# Antibody Fv replacements against the copper chaperone CopZ

Target, CopZ from Flavobacteriaceae (possibly a single domain): MNTTVEIQNLKCSGCENTIVRRLNTLEGIRNILVNMEDSTLSFEYDTLLNLEELKRNLRKIGYPITGDANNLTTKTKSYIACAVGSMAK

Starting Fv, with heavy (HC) and light (LC) chains each numbered sequentially: VH: EVQLVESGGGLVQPGGSLRLSCAASGYTSEYYRMNWVRQAPGKGLEWVGWISASNGRTTYAADFKRRFTFSLDTSKSTAYLQMNSLRAEDTAVYYCAKQNLGVDDFAGNALVWGQGTLVTVSS VL: DIQMTQSPSSLSASVGDRVTITCSASQDIRNQLNWYQQKPGKAPKVLIYFASSLQSGVPSRFSGSGSGTDFTLTISSLQPEDFATYYCQQIANSPFTFGQGTKVEIK

The two are predicted to dock like this:
């Protein structure tokens, strides 16, 4: 199954690297594409369980899907993740 | 099921203005983008732009961003397209198309389309 | 802007024929392409999303393939209700441009 969702807290190019690295570790998730200009994440998933794991991981790294929990902690996590991603390359 | 109804089309003289409405009914996600797409008579589809219901952000195709303005009234589930300085080449059927991109609609990549409203720009 | 070029502009085919329509992008769009069907006087409806994923409720005779810059919509056995105009649209980057359309006529 293929989908595109809007994700929150995208600020810089380091965000893309962080998201792609994290989500590539997930079982049943493939073809990950982040569009920074449109604030979207496109991906393929096999099961609803895979989708729930993806949602959980996005919350953990501070880039929740629009409509999912987005608070001061997730916004702070996204700034840190974006900075780390930029520094790594 | 979501249904979209466009309205506000009609005959307008060159240089005139017109506001189109796109009213959503039925169950709707709060986390969507409303796209506007037009089709001149006998021609293909042309993307005009979108407005985000979650944050009000807009993106326009370059030909329209000086003359067209999107807005959204979430309390009425209605999107608006304000068209100014209309030209004969703006004559088209205008569609709104809703795209769900939020956490509660993972299969919502496909656009849900209205039936369109005809705008005729002529002297 | 990404330009989308469809081929052919029109075609005539008989019921039961295999029909193929192609769409080429001016740059790599990976699998970020939708296919739409539009019947006269009606709004478009999606057939295929992400190049190859069949929309729920669309008959299995429709299929999509391709990635990168070259994409194909196939109707394996044309039916009378498939008389329509077909459009591709890239969804990789705004503006989300459409191909010019392919009109399919029944012989």
């Amino acid at each position: 199954m293929n989908t595109t969702v809007e994700i929150q807290n995208l600020k810089c190019s380091g965000c893309e690297n962080t998201i792609v690295r994290r989500l590539n570790t997930l079982e049943g998730i493939r073809n990950i594409l982040v569009n920074m200009e449109d604030s979207t994440l496109s991906f393929e998933y096999d099961t609803l369980l895979n989708l729930e794991e993806l949602k959980r991981n996005l919350r953990k790294i501070g880039y929740p899907i629009t409509g999912d929990a987005n608070n001061l902690t997730t916004k702070t996590k996204s700034y840190i993740a974006c900075a780390v991603g930029s520094m790594a390359k | 099921e979501v249904q979209l109804v466009e309205s506000g089309g009609g005959l307008v003289q060159p240089g005139g203005s017109l506001r189109l409405s796109c009213a959503a009914s039925g169950y709707t996600s709060e986390y969507y983008r409303m796209n506007w797409v037009r089709q001149a008579p006998g021609k293909g589809l042309e993307w005009v732009g979108w407005i985000s219901a979650s944050n009000g952000r807009t993106t326009y195709a370059a030909d329209f961003k000086r003359r067209f303005t999107f807005s959204l009234d979430t309390s009425k589930s209605t999107a608006y397209l304000q068209m100014n300085s209309l030209r004969a080449e703006d004559t088209a059927v205008y569609y709104c198309a809703k795209q769900n991109l939020g956490v509660d609609d993972f299969a919502g990549n496909a656009l849900v389309w209205g039936q369109g409203t005809l705008v005729t720009v002529s002297s | 802007d990404i330009q989308m070029t469809q081929s052919p502009s029109s075609l005539s085919a008989s019921v039961g024929d295999r029909v193929t329509i192609t769409c080429s992008a001016s740059q790599d769009i990976r699998n970020q392409l939708n296919w739409y069907q539009q019947k006269p006087g009606k709004a478009p409806k999606v057939l295929i999303y992400f190049a190859s994923s069949l929309q729920s409720g669309v008959p299995s005779r429709f299929s999509g393939s391709g990635s990168g810059t070259d994409f194909t919509l196939t109707i394996s056995s044309l039916q009378p209700e498939d008389f329509a105009t077909y459009y591709c649209q890239q969804i990789a980057n705004s503006p989300f441009t459409f191909g010019q359309g392919t009109k399919v006529e029944i012989k």

All structures and binding changes were predicted by computer, and none was measured at the bench.

## HC R57T and LC F50E

In the starting baseline, HC Arg57 hydrogen-bonded to the target's Glu37 backbone, and LC Phe50 lay against target Asn2 and Thr3. This mutant was predicted to bind far more weakly. It could not be placed reliably on the target. Trading an aromatic surface for a charge may have hurt, but neither replacement was tested alone.

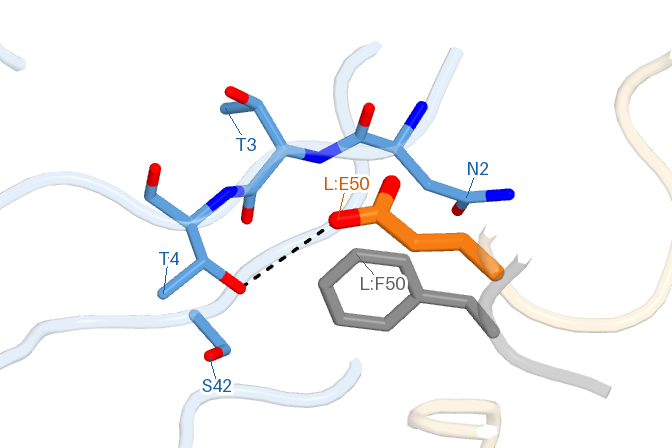
LC F50E near target Asn2, Thr3, Thr4 and Ser42, with the old side chain gray, the new one orange and the target's residues blue. Throughout, dashed lines are the polar contacts of just the one model drawn; only those that persist from model to model count as bonds in the text.

## HC S52F and N109S

HC Ser52 grazed target Glu6, while HC Asn109 hydrogen-bonded to target Thr3 and the Thr4 backbone. The pair was predicted to be on par with the baseline and was dropped. HC Ser109 kept both bonds, and HC Phe52 packed against target Glu6 and Thr40. HC Arg33 moved its salt bridge from target Glu6 to Asp38, so gains and losses may have cancelled.

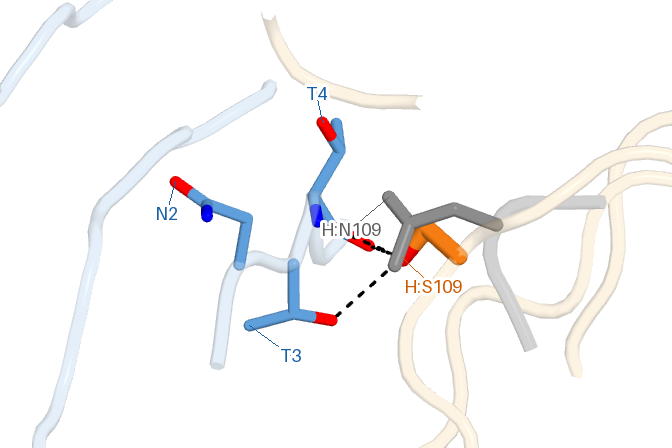
HC N109S near target Asn2, Thr3 and Thr4.

## HC R57N and L101I

HC Arg57 bonded to the target's Glu37 backbone. HC Leu101 covered target Thr4, Val5 and Glu6, pairing backbones with Glu6. Computed affinity roughly matched the baseline, which stayed. HC Ile101 packed only on Glu6 but kept the backbone bond. HC Asn57 made no lasting contact, suggesting that the Glu37 bond was dispensable.

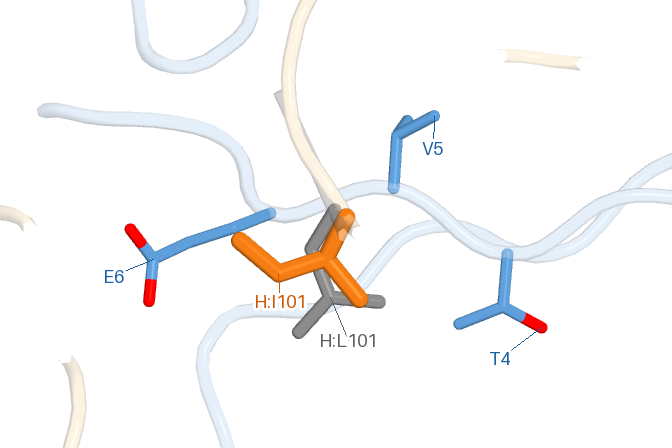
HC L101I near target Thr4, Val5 and Glu6.

## HC R33Y, S54D and V103I

HC Arg33 formed a salt bridge with target Glu6, and HC Ser54 hydrogen-bonded to it. HC Val103 sat against target Lys55, Ile65, Gly67 and Asp68, pairing backbones with Thr66. When these replacements were applied, predicted binding fell steeply. No dependable pose emerged. Removing a positive charge and adding a negative one beside Glu6 plausibly caused repulsion.

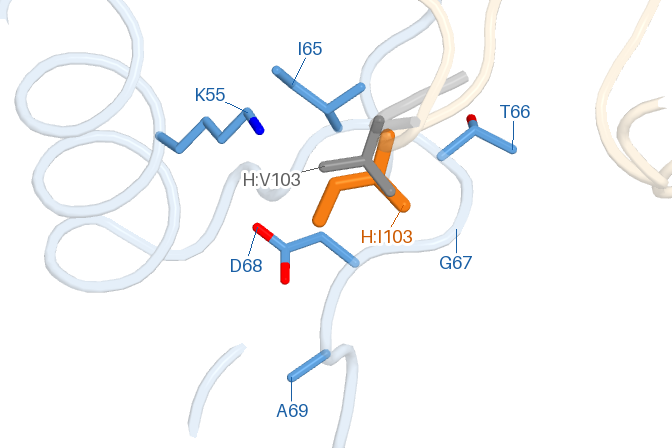
HC V103I, overlaid on the earlier pose, near target Lys55 and Ile65 through Ala69.

## HC L101M and LC N93K

HC Leu101 rested on target Thr4 through Glu6, and LC Asn93 hydrogen-bonded to target Asn35. With both replaced, the binder was predicted to hold the target more tightly and became the baseline. HC Met101 retained the Glu6 backbone bond and packed on target Thr4, Val5 and Thr40. LC Lys93 only brushed target Asn35, Glu37 and Asp38. Methionine's flexible reach, or lysine's charge near those acids, could have helped.

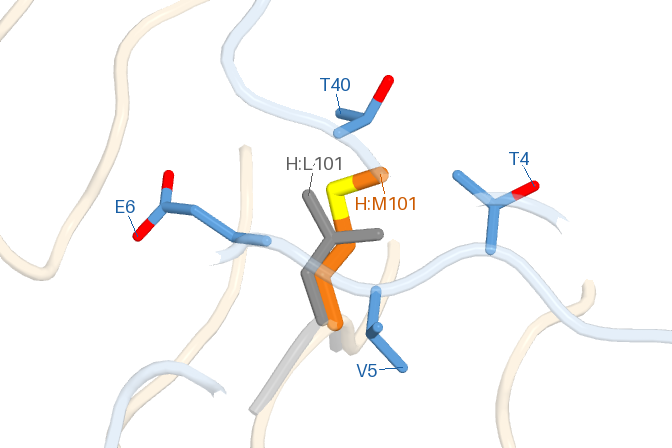
HC L101M near target Thr4, Val5, Glu6 and Thr40.

## HC R57K, Q99K and V103L

HC Arg57 now bonded to target Glu37 and Ser39, HC Gln99 had no stable partner, and HC Val103 paired with the target's Thr66 backbone. The mutant was predicted to bind about as strongly as the baseline and was set aside. HC Lys57 preserved both bonds, and HC Lys99 skimmed target Thr4. HC Leu103 lost the backbone bond, perhaps offset by a new bond from HC Thr59 to target Asp38.

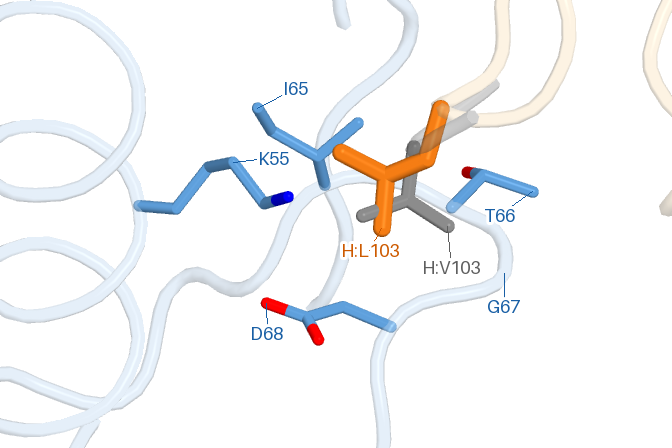
HC V103L near target Lys55 and Ile65 through Asp68.

## HC Y31W, HC G102S and LC S53N

HC Tyr31 lay on target Thr66 and Gly67. HC Gly102 lightly touched target Val5, Ile65 and Thr66, and LC Ser53 grazed target Asn2. Predictions made this a poorer binder than the baseline. HC Trp31 and LC Asn53 kept the old contacts, but the backbone bonds flanking HC Ser102, to target Glu6 and Thr66, both vanished. The CDR-H3 loop may have needed glycine's conformational freedom.

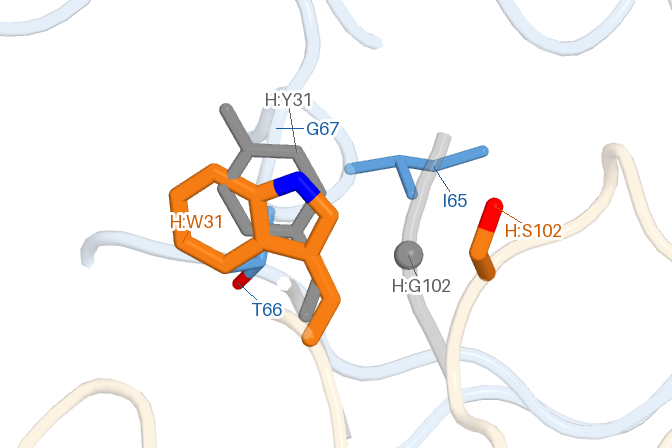
HC Y31W and G102S near target Ile65, Thr66 and Gly67.

## HC R57K and LC S53R

HC Arg57 bonded to target Glu37 and Ser39, and LC Ser53 just reached target Asn2. Modelled affinity was essentially unchanged, and the baseline stood. HC Lys57 again reproduced arginine's bonds. LC Arg53 packed on Asn2 while LC Asn31 lost its hydrogen bond there, possibly an even trade.

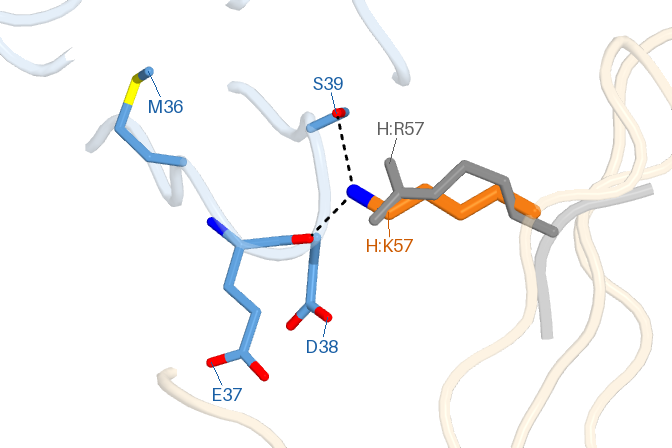
HC R57K near target Met36 through Ser39.

## HC F106L, LC S53Q and LC K93R

HC Phe106 nestled among target Thr3, Val5, Phe43, Leu51, Lys55 and Ile65. LC Ser53 grazed target Asn2, and LC Lys93 brushed target Asn35, Glu37 and Asp38. With these replacements, predicted binding stayed flat, so none was kept. HC Leu106 retained much of the packing, suggesting that an aliphatic side chain could serve. LC Gln53 added bonds to Asn2 without evident benefit, and LC Arg93 only skimmed Asn35.

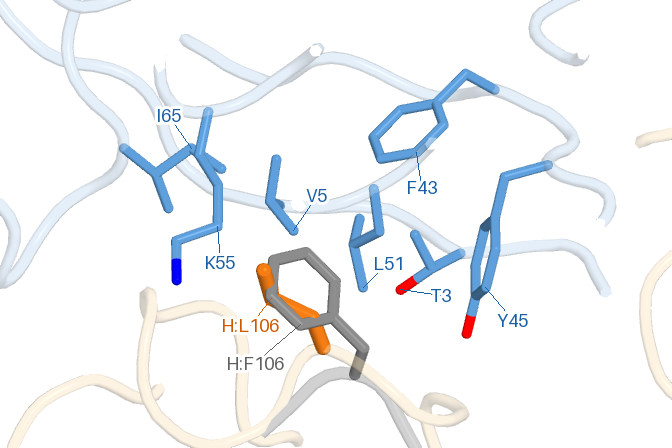
HC F106L near target Thr3, Val5, Phe43, Tyr45, Leu51, Lys55 and Ile65.

## HC G102T, V103L and F106P

HC Gly102 and Val103 ran alongside target Ile65 and Thr66, while HC Phe106 covered the patch around target Leu51. The mutant was expected to bind less tightly than the baseline. HC Thr102 and Pro106 made no lasting contacts. HC Leu103 reached target Val5 and Leu51 but lacked the Thr66 bond. Threonine and proline both restrict a backbone and may have distorted the loop.

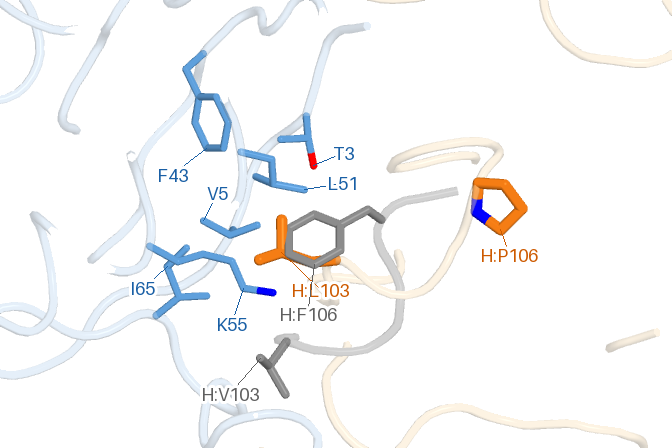
HC V103L and F106P, with the old binder overlaid on the new pose, near target Thr3, Val5, Phe43, Leu51, Lys55 and Ile65.

## HC Y31F, S52K and N109Q

HC Tyr31 covered target Thr66 and Gly67, HC Ser52 bonded to target Glu6, and HC Asn109 bonded to the target's Thr4 backbone. This combination was computed to bind more weakly than the baseline. HC Phe31 packed as before, and HC Lys52 took over the Glu6 salt bridge as HC Arg33 turned to target Asp38. HC Gln109 lost the Thr4 bond, perhaps because it was too long.

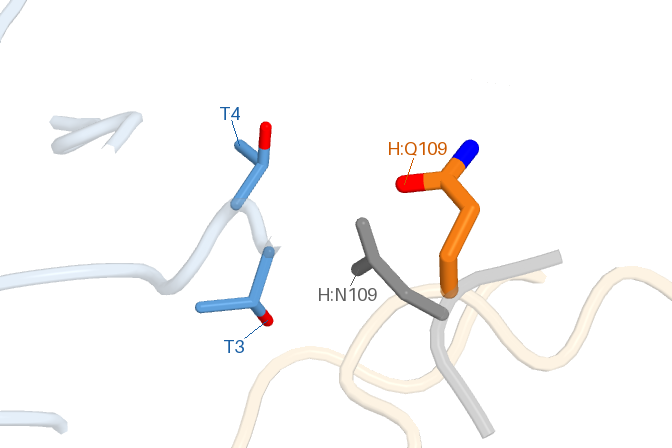
HC N109Q near target Thr3 and Thr4.

## HC Y31W, HC R57K and LC Q32I

HC Tyr31 lay on target Thr66 and Gly67, and HC Arg57 bonded to target Glu37 and Ser39. LC Gln32 touched target Leu33 and hydrogen-bonded to Ser42. The prediction was for a far better binder, which became the baseline. HC Trp31 covered the same residues, HC Lys57 kept only the Glu37 bond, and LC Ile32 packed on Ser42. The contacts did not explain so large a gain. The HC replacements had appeared earlier without improvement, hinting at a nonpolar fit for LC Ile32, although it was not isolated.

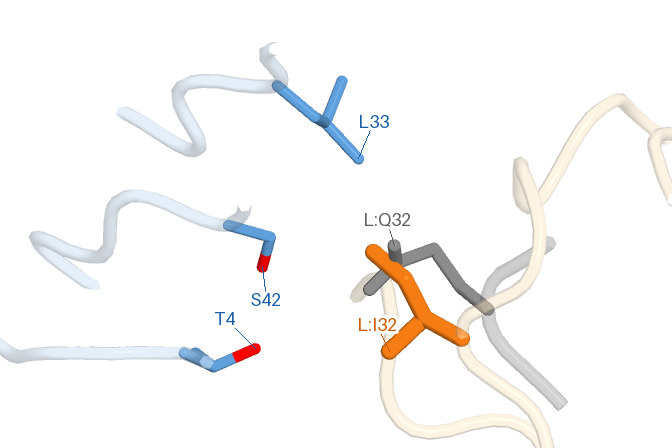
LC Q32I near target Thr4, Leu33 and Ser42.

## HC V103L and G108N

HC Val103 paired with the target's Thr66 backbone, while HC Gly108 had no stable contact. Predicted affinity decreased relative to the new baseline. HC Leu103 shifted toward target Val5 and Leu51 and lost the bond, and HC Asn108 found no partner. Either might have altered the loop's shape.

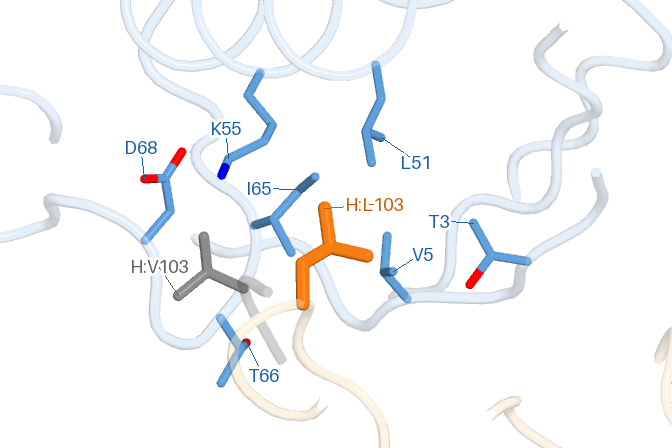
HC V103L near target Thr3, Val5, Leu51, Lys55, Ile65, Thr66 and Asp68.

## HC G102I and N109T

HC Gly102 skimmed target Val5, Ile65 and Thr66. HC Asn109 packed on target Thr3 and Thr4 and bonded to the latter's backbone. When both were replaced, predicted binding dropped sharply. The new side chains made only glancing contacts, and the bonds to target Thr4 and Thr66 disappeared. Two beta-branched residues probably fitted this loop poorly.

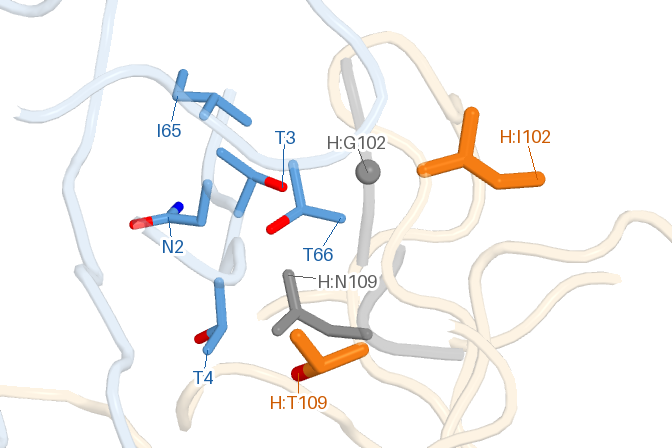
HC N109T and G102I near target Asn2 through Thr4, Ile65 and Thr66.

## HC V103L, HC F106P and LC S53N

HC Val103 bonded to target Thr66, HC Phe106 packed on target Leu51 and Lys55, and LC Ser53 was now without a steady partner. The modelled binder held the target less tightly than the baseline. HC Leu103 lacked the bond, HC Pro106 lost contact, and LC Asn53 merely grazed target Asn2. Leucine's shift toward Leu51 apparently could not make up for the missing ring.

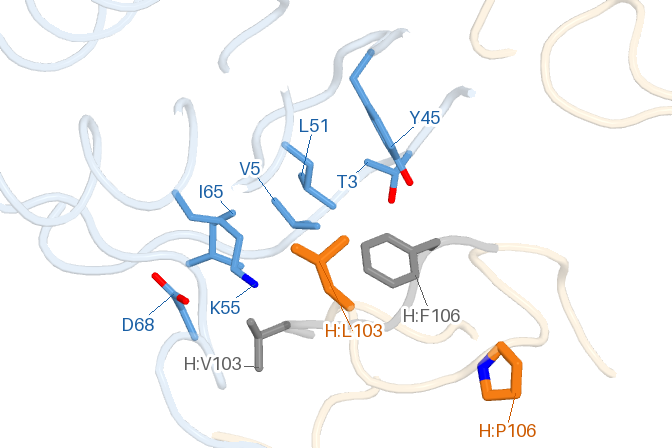
HC V103L and F106P near target Thr3, Val5, Tyr45, Leu51, Lys55, Ile65 and Asp68.

## HC S54H and LC I32Q

HC Ser54 hydrogen-bonded to target Glu6, and LC Ile32 packed on target Ser42. This mutant was predicted to bind more weakly than the baseline. HC His54 left Glu6 for target Thr66, and LC Gln32 regained its original contacts. The result was consistent with isoleucine being preferable, but the lost Glu6 bond could equally have been responsible.

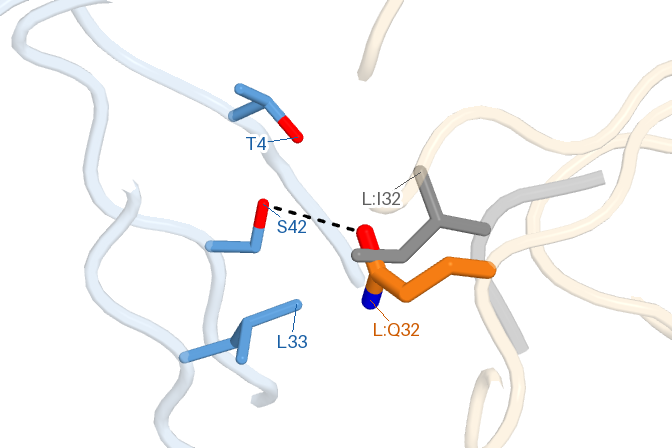
LC I32Q near target Thr4, Leu33 and Ser42.

## HC Q99K, HC V103L and LC S53N

HC Gln99 and LC Ser53 had no lasting contacts, while HC Val103 paired with the target's Thr66 backbone. The computed result was a poorer binder than the baseline. HC Lys99 and LC Asn53 only brushed the target. HC Leu103 kept valine's packing partners but not its bond, and LC Arg30 let go of target Ile32 and Leu33. These losses may have outweighed new contacts at target Asp38 and Thr40.

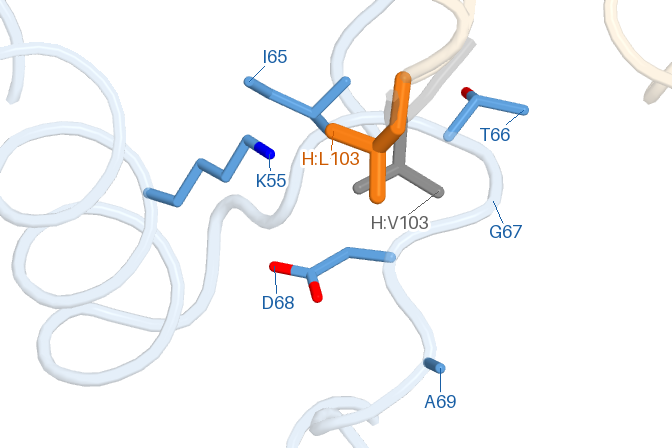
HC V103L near target Lys55 and Ile65 through Ala69.

## HC G102S and D104E

HC Gly102 lay lightly against target Val5, Ile65 and Thr66, and HC Asp104 had no steady partner. Predicted affinity fell below the baseline's. Neither new residue engaged the target, and HC Met101 lost its backbone bond to target Glu6. The same loss had accompanied HC Ser102 before, again suggesting that glycine supported the loop's shape.

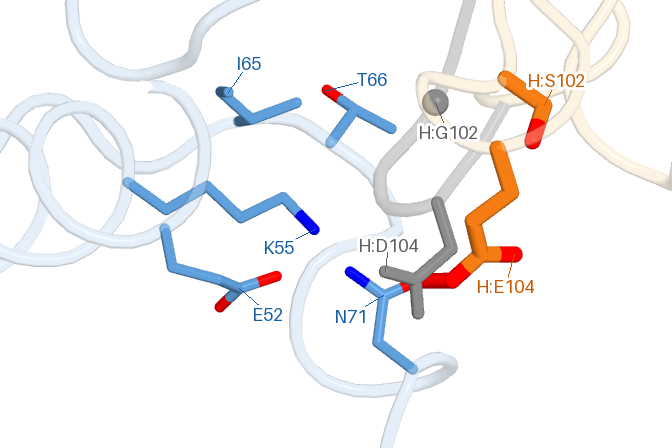
HC D104E and G102S near target Glu52, Lys55, Ile65, Thr66 and Asn71.

## The best design and what the predictions favored

The best design carried HC Y31W, R57K and L101M with LC Q32I and N93K. It was predicted to bind far better than the starting Fv, with moderate confidence in the modelled interface.

Its sequence: VH: EVQLVESGGGLVQPGGSLRLSCAASGYTSEWYRMNWVRQAPGKGLEWVGWISASNGKTTYAADFKRRFTFSLDTSKSTAYLQMNSLRAEDTAVYYCAKQNMGVDDFAGNALVWGQGTLVTVSS VL: DIQMTQSPSSLSASVGDRVTITCSASQDIRNILNWYQQKPGKAPKVLIYFASSLQSGVPSRFSGSGSGTDFTLTISSLQPEDFATYYCQQIAKSPFTFGQGTKVEIK

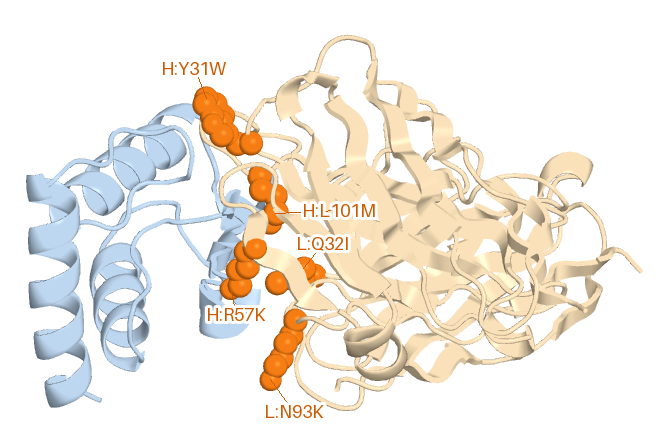
The final complex, with the target pale blue, the binder pale orange and side chains differing from the start as orange spheres.

The predictions favored a CDR-H3 that paired backbones with target Glu6 and Thr66. This took the form of a flexible, nonpolar HC Met101, a glycine at HC 102 and a compact HC Val103. They also favored phenylalanine or leucine at HC 106 against target Leu51 and Lys55, and asparagine or serine at HC 109 bonding to the target's Thr4 backbone.

Around target Glu6 and Asp38, the favored arrangement was a positive HC Arg33 with a small hydrogen-bond donor at HC 54. Aromatics at HC 31 and LC 50 covered target Thr66–Gly67 and Asn2–Thr3, respectively, and a nonpolar LC Ile32 lay over target Ser42. HC 57 accepted either arginine or lysine, while extra contacts from LC 53 brought no predicted gain.

Replacements came in groups, so individual effects remained inferences. On that basis, the predictions argued against any side chain at HC 102, proline at HC 106, glutamine or threonine at HC 109, and acids at HC 54 or LC 50. Leucine at HC 103 was tolerated once, but it always lacked the bond to target Thr66 and never appeared in an improved mutant.